The starting design, an 85-residue helical minibinder, lay against a class IV adenylate cyclase from Acidobacteriota.

Target sequence: MEKRIHMEVEVKVPISDPEEIKKRILKEGGTLKREKHFESNFLYDFSDRSFSAQGCLLRVRELPEGALLTFKGKVLQHEKFKTRPEAETLCQDKQGIKNILHSIGLKVYFRYEKYREEYTLCNALVCIDELPFGFFMEIEGNEDDIEKVTDILALDRNSFSKKSYAAIYAEICRQAGKPFTDILFDPEK

Starting binder: SRSEEVLFRQLLERFEELLERREERRRRRRRRRRRGGGGSAFFAAADDDDDDEELDEMLIVLLHEAKQNPAKFNPFMKLLDKLEQ

In silico complex, binder last:
Amino acid sequence: MEKRIHMEVEVKVPISDPEEIKKRILKEGGTLKREKHFESNFLYDFSDRSFSAQGCLLRVRELPEGALLTFKGKVLQHEKFKTRPEAETLCQDKQGIKNILHSIGLKVYFRYEKYREEYTLCNALVCIDELPFGFFMEIEGNEDDIEKVTDILALDRNSFSKKSYAAIYAEICRQAGKPFTDILFDPEK
Amino acid sequence: SRSEEVLFRQLLERFEELLERREERRRRRRRRRRRGGGGSAFFAAADDDDDDEELDEMLIVLLHEAKQNPAKFNPFMKLLDKLEQ
């Protein structure tokens, strides 16, 4: 797997009608890149939080085809840009990789789940995400391409956010006077 | 424990540093817009100061640690108020 330089922009916008927006994406020439699928994410660290203290992240993402193990290293500042070393591989045995990480002393400290459907529109990646707390569209690309998507889909620029889902969720919890928890769907719904 | 308290203080200090870098980026972008900078106004109006992946990751860690030890809660809540600004 090759290292990527993070020169792209990512924005999120809440949406109220995911089926209507999907129809608009297709009408405006977007193409389905990946069908709606469930993602179950597990963030790992040692008990002393040594990965987080060094600016690193270790994640297992369960997907229909396996468990995607991702390591992100410390951000490296260059004169004109930043890079972040990343390594990622798909592991066939979902429970096996989690058992390995546990055996070497890693523990899960945060979980989040979502459904994701991926499209390409105007050379940008456009995702329709269902979180336990709402529906969102995530647009990733360079600024010019994201602006084209925004115009074509008539999106409200005032509702855009660069925050992670965890940060958005934390705000919702704080406003509602509720404790921050893992971001999980209710299994009975 | 003393080592747990030192670790949490280090995490808070890094979180503070990340928040200050975010705030400085927001101030620079506001100054450029007031002077008539030619960039796209779209992202300048839509949270263009907040793209620090490290800040979000540290937020998750601190929320987890505060849940495990409520005594850490008050200093962390002050820093969270800055994040919402």

All structures and binding outcomes here were computed, and none has been measured.

The binder's third helix made most of the contacts. Its Ile60 packed against target Leu43, Tyr109, Phe110 and Ala166, while its Glu53, Glu57 and Glu65 formed salt bridges among target Lys72, Arg84 and Arg49. The other helices touched the target through binder residues including Leu7, Leu11, Phe42, Phe43 and Leu80.

## Variant 1

Changing aspartate 47 to phenylalanine and valine 61 to asparagine left predicted binding unchanged, so the starting design remained the parent. The new ring packed on target Val9. Asn61 kept valine's contact with target Tyr109 and replaced packing on Arg49 and Ser52 with hydrogen bonds, suggesting that this site accepts polar side chains too.

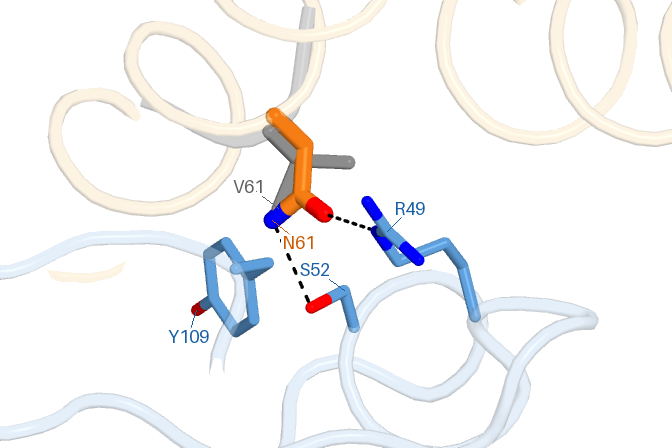
Valine 61 to asparagine beside target Arg49, Ser52 and Tyr109, with the old side chain gray, the new one orange and the target blue. The close-ups each come from a single predicted structure, whose polar contacts are dashed; the text goes by what most predictions agree on, which may be fewer bonds.

## Variant 2

Alanine 46 to tyrosine with aspartate 50 to proline improved predicted binding, and both were carried forward. Alanine had made no steady contact. In a shifted pose, Tyr46 packed on target Val11, Phe160, Ser161 and Lys162 and hydrogen-bonded to the backbones of Glu10 and Phe160. Pro50 only grazed target Lys82, so the tyrosine is the likelier contributor, though it was not tested alone.

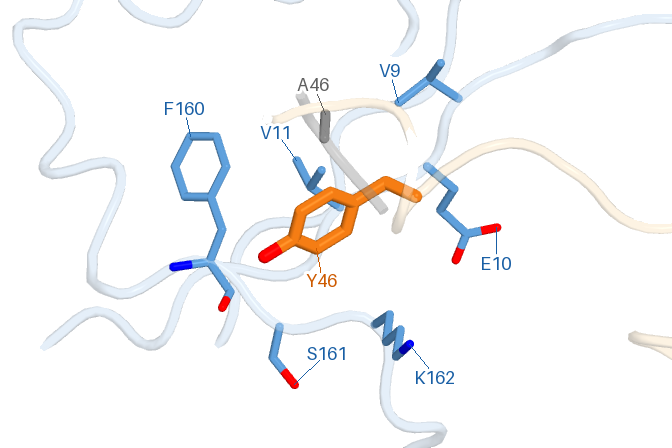
Alanine 46 to tyrosine near target Glu10, Val11 and Phe160, with the old binder laid onto the new pose.

## Variant 3

Phenylalanine 43 to lysine and aspartate 81 to glutamine were predicted to be tolerated, and the parent stayed. The pose shifted, and position 43 traded broad packing, including on target Ile146 and Phe160, for a salt bridge to Glu143. Position 81 lost its bridge to target Arg174 but also escaped the like charge of Glu171. Gains and losses may have cancelled.

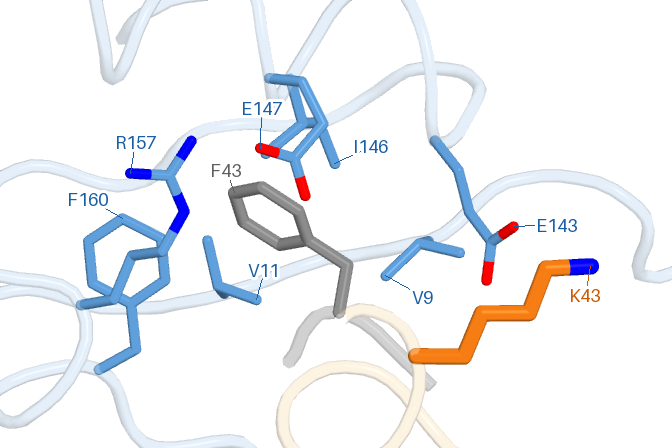
Phenylalanine 43 to lysine near target Glu143, Ile146 and Phe160.

## Variant 4

With glutamate 53 to arginine and leucine 59 to isoleucine, predicted binding was unchanged, and neither was kept. Arg53 gave up the bridges to target Lys72 and Arg84, along with an unfavorable approach to Glu86. Ile59 lost leucine's packing on target Ala166 and Ala167. The contacts do not readily explain why this cost so little.

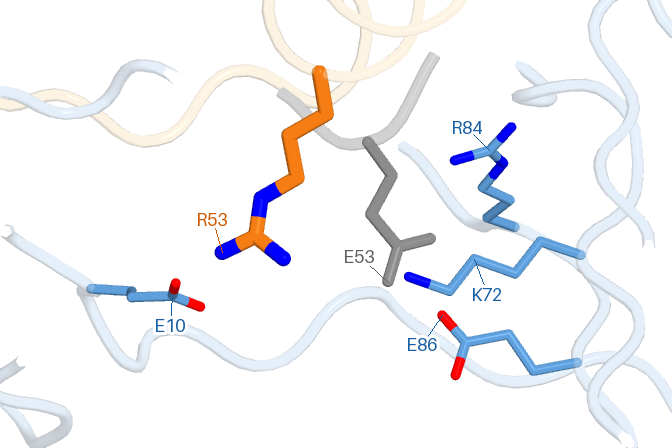
Glutamate 53 to arginine near target Lys72, Arg84 and Glu86.

## Variant 5

Leucine 7 to isoleucine together with glutamate 54 to lysine reduced predicted binding, and the parent was retained. Leu7 had packed on target Arg49, and Glu54 had brushed Val75. The variant could not be placed reliably, but a lysine may be unwelcome on a helix facing several basic target residues.

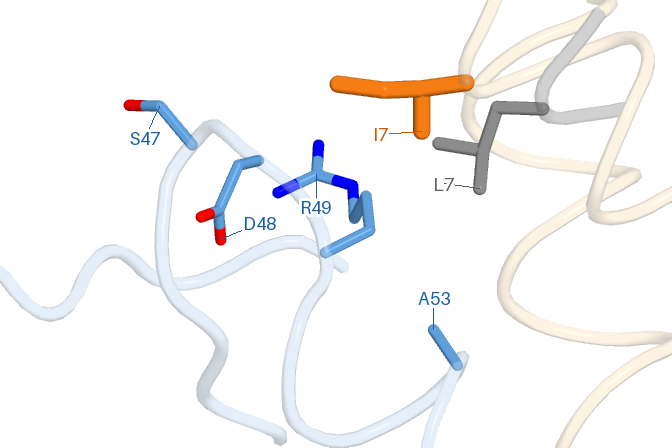
Leucine 7 to isoleucine near target Asp48, Arg49 and Ala53.

## Variant 6

Changing both glutamate 53 and glutamate 54 to leucine was predicted to be severely damaging, and the pair was dropped. No dependable pose emerged. Leucine cannot form Glu53's bridges to target Lys72 and Arg84, but variant 4 had lost those harmlessly, which points toward position 54 or the removal of both acids together.

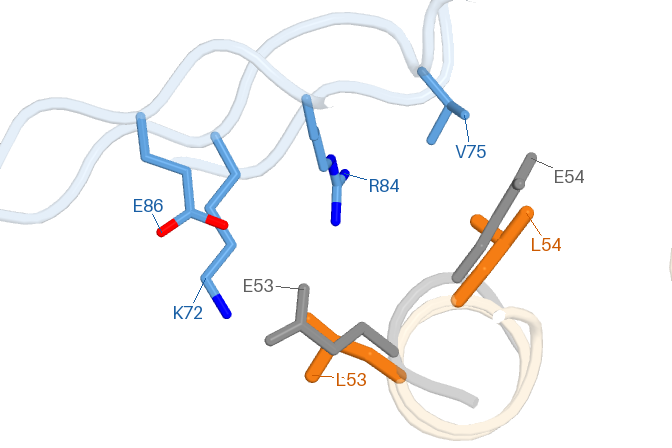
Glutamates 53 and 54 to leucine near target Lys72, Val75 and Arg84, with the variant laid onto the parent's pose.

## Variant 7

Histidine 64 to glutamine, on its own, left predicted binding unchanged and was not adopted. Glutamine preserved the hydrogen bond to the backbone of target Tyr109, lost the one to Arg49, and packed on Phe110 instead of Tyr109, apparently an even exchange.

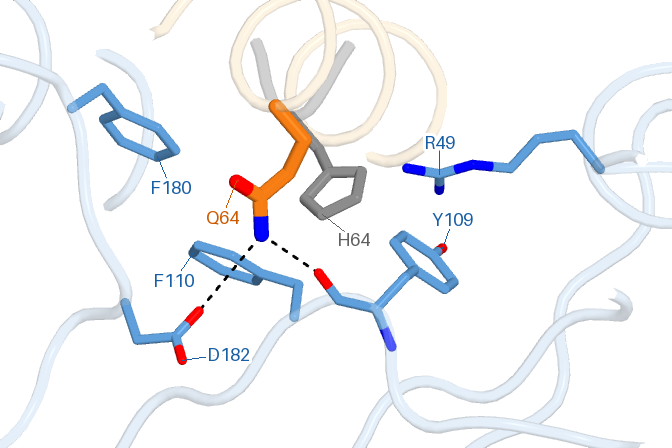
Histidine 64 to glutamine beside target Arg49, Tyr109 and Phe110.

## Variant 8

Aspartate 51 to glutamate, aspartate 56 to glutamate and histidine 64 to glutamine together improved predicted binding, giving a new parent. Glu51 kept the bridge to target Lys82 and added packing on it and Val75. Glu56 hydrogen-bonded to target Ser164, which aspartate had hardly reached. Gln64 packed on target Phe110 without histidine's hydrogen bonds. Since it had been neutral alone, the longer reach of one or both acids probably mattered.

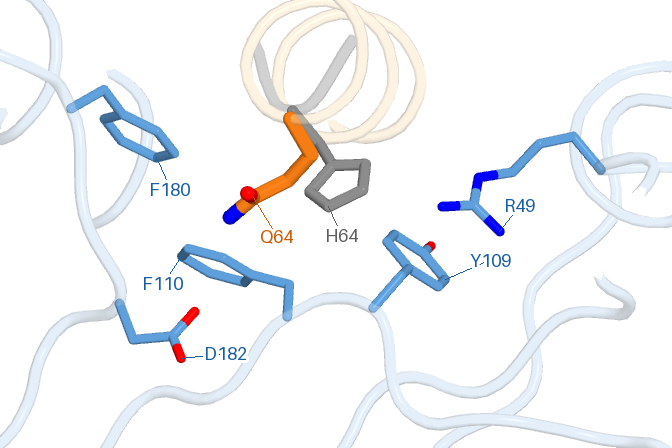
Histidine 64 to glutamine near target Tyr109, Phe110 and Phe180.

## Variant 9

Methionine 77 to asparagine was predicted to be advantageous and was kept. Methionine had packed on target Arg174, whereas asparagine scarcely met it. Meanwhile binder Glu84 switched its salt bridge from target Arg174 to Lys163, and binder Asp48 gained a hydrogen bond to target His6. The benefit may have been indirect.

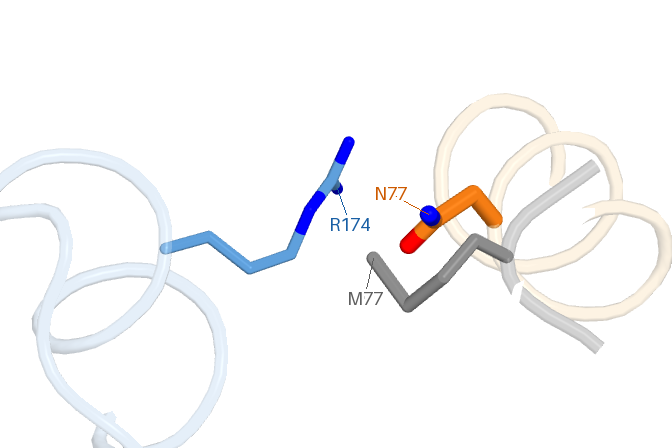
Methionine 77 to asparagine beside target Arg174.

## Variant 10

Leucine 7 to arginine with leucine 11 to phenylalanine sharply reduced predicted binding, so both leucines stayed. Arg7 gained a bridge to target Asp48, and Phe11 still packed on target Ser52 and Ala53, but both lost contact with Arg49. Binder Phe43 also left target Phe160. The larger side chains may have unsettled the fit despite the new charge pair.

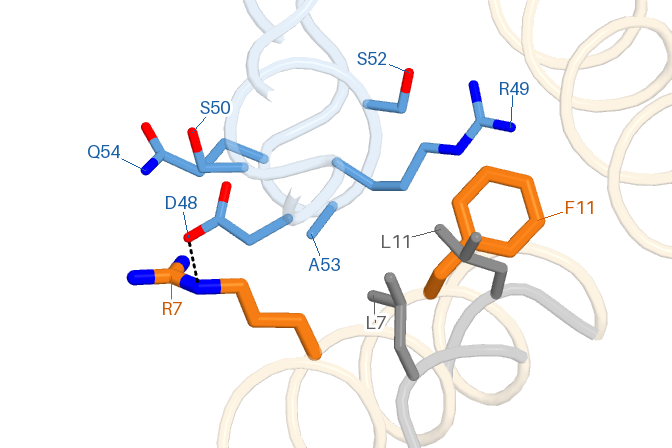
Leucine 7 to arginine and leucine 11 to phenylalanine near target Asp48, Arg49, Ser52 and Ala53.

## Variant 11

Arginine 21 to glutamate, aspartate 48 to leucine and glutamate 54 to phenylalanine greatly reduced predicted binding and were discarded. In the parent, Arg21 had sat near the like-charged target Lys82, Asp48 had bonded to target His6, and Glu54 had packed on target Gly55. The variant's placement was too uncertain to interpret. Like variants 5 and 6, it had lost Glu54, which implicates that position without isolating it.

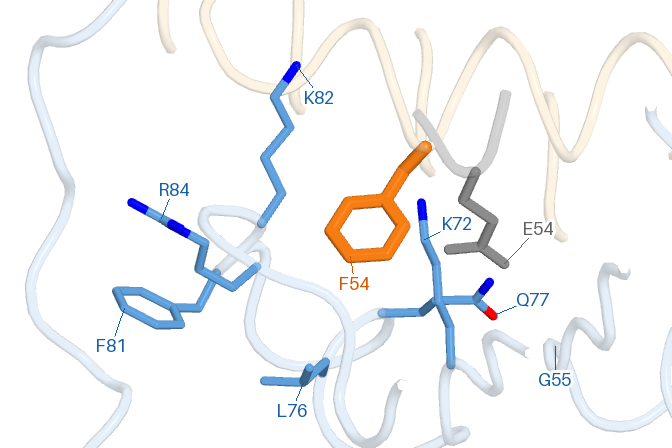
Glutamate 54 to phenylalanine near target Gly55, Lys72 and Arg84.

## Variant 12

Alanine 44 to glutamate and aspartate 47 to arginine improved predicted binding and joined the parent. Position 44 stayed at the fringe of target Glu143. Arg47 formed a salt bridge with that acid and kept the backbone hydrogen bond to target Lys162, while binder Phe43 gained packing on target Val9, Val11 and Arg157. The complementary charge plausibly helped seat this segment.

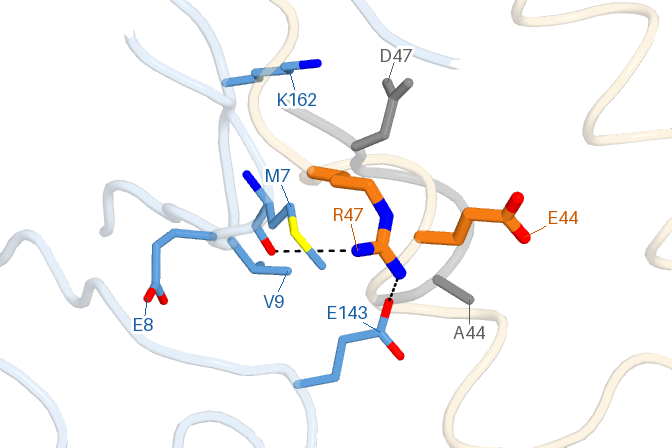
Aspartate 47 to arginine and alanine 44 to glutamate near target Val9, Glu143 and Lys162.

## Variant 13

Glutamate 23 to arginine made no appreciable difference to predicted binding, and the parent stood. Neither side chain contacted the target steadily, which probably explains why reversing the charge mattered so little.

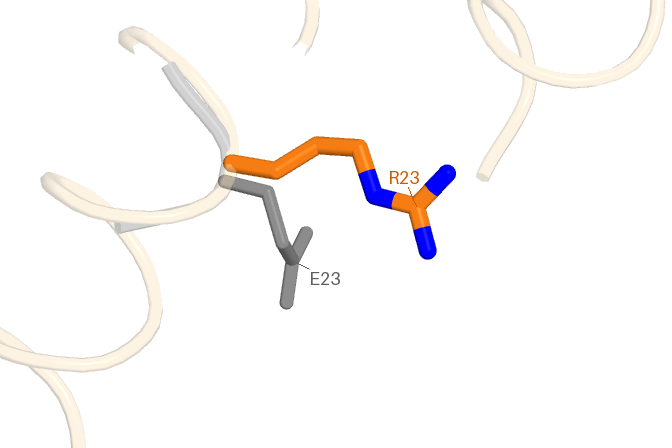
Glutamate 23 to arginine, with no target residue close enough to be drawn.

## Variant 14

Glutamate 56 to lysine was predicted to be highly damaging and was rejected. Glutamate had packed on and hydrogen-bonded to target Ser164, and with lysine no reliable pose was found. Lysine cannot accept that bond, and it would probably be repelled by target Lys163 nearby.

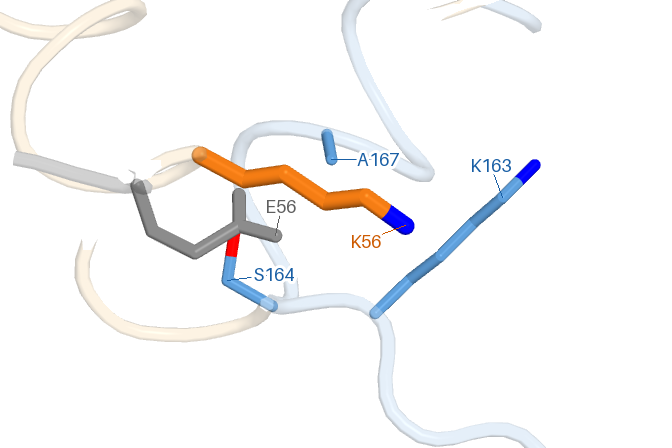
Glutamate 56 to lysine near target Lys163 and Ser164, with the variant laid onto the parent's pose.

## Variant 15

Predicted binding improved with aspartate 48 to asparagine and leucine 83 to tyrosine, and both were kept. Asn48 preserved the backbone hydrogen bond with target Glu8 while removing a negative charge near Glu10 and Glu140. Tyr83 packed on target Lys163 and Ala167, where leucine had made only glancing contact. Either could account for the gain.

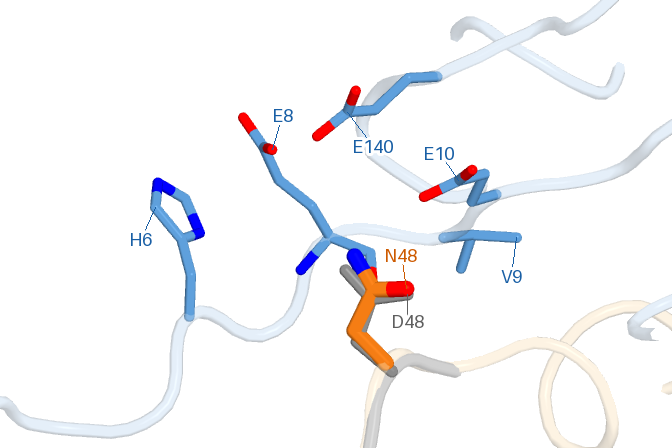
Aspartate 48 to asparagine near target Glu8, Glu10 and Glu140.

## What the target wants

Variant 15 was the best design overall, with a confidently modelled interface and far better predicted binding than the start. It carried the substitutions from variants 2, 8, 9, 12 and 15.

Final binder: SRSEEVLFRQLLERFEELLERREERRRRRRRRRRRGGGGSAFFEAYRNDPEDEELEEMLIVLLQEAKQNPAKFNPFNKLLDKYEQ

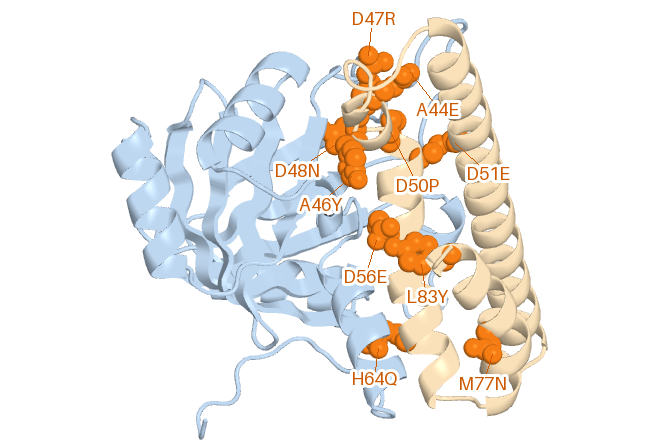
The final complex, with the target pale blue, the binder pale orange and side chains that differ from the start as orange spheres.

The predictions favor an acidic third helix, with binder Glu51 reaching target Lys82 and binder Glu56 reaching target Ser164. Binder Glu57 and Glu65 paired with target Arg84 and Arg49, and Ile60 packed on target Phe110 and Ala166, although these three were never varied.

The preceding loop faces acidic target residues, and there the predictions favor arginine at binder position 47 and neutral asparagine at 48. They also favor tyrosine at 46 against target Val11 and Phe160, tyrosine at 83 against target Lys163 and Ala167, and asparagine over methionine at 77. Of these, only position 77 was tested alone. Binder positions 23, 43, 53, 59, 61 and 64 tolerated the alternatives tried.

The clearest thing to avoid is lysine at binder position 56. With less certainty, since other substitutions came along, the predictions also argue against replacing Glu54 or enlarging Leu7 and Leu11.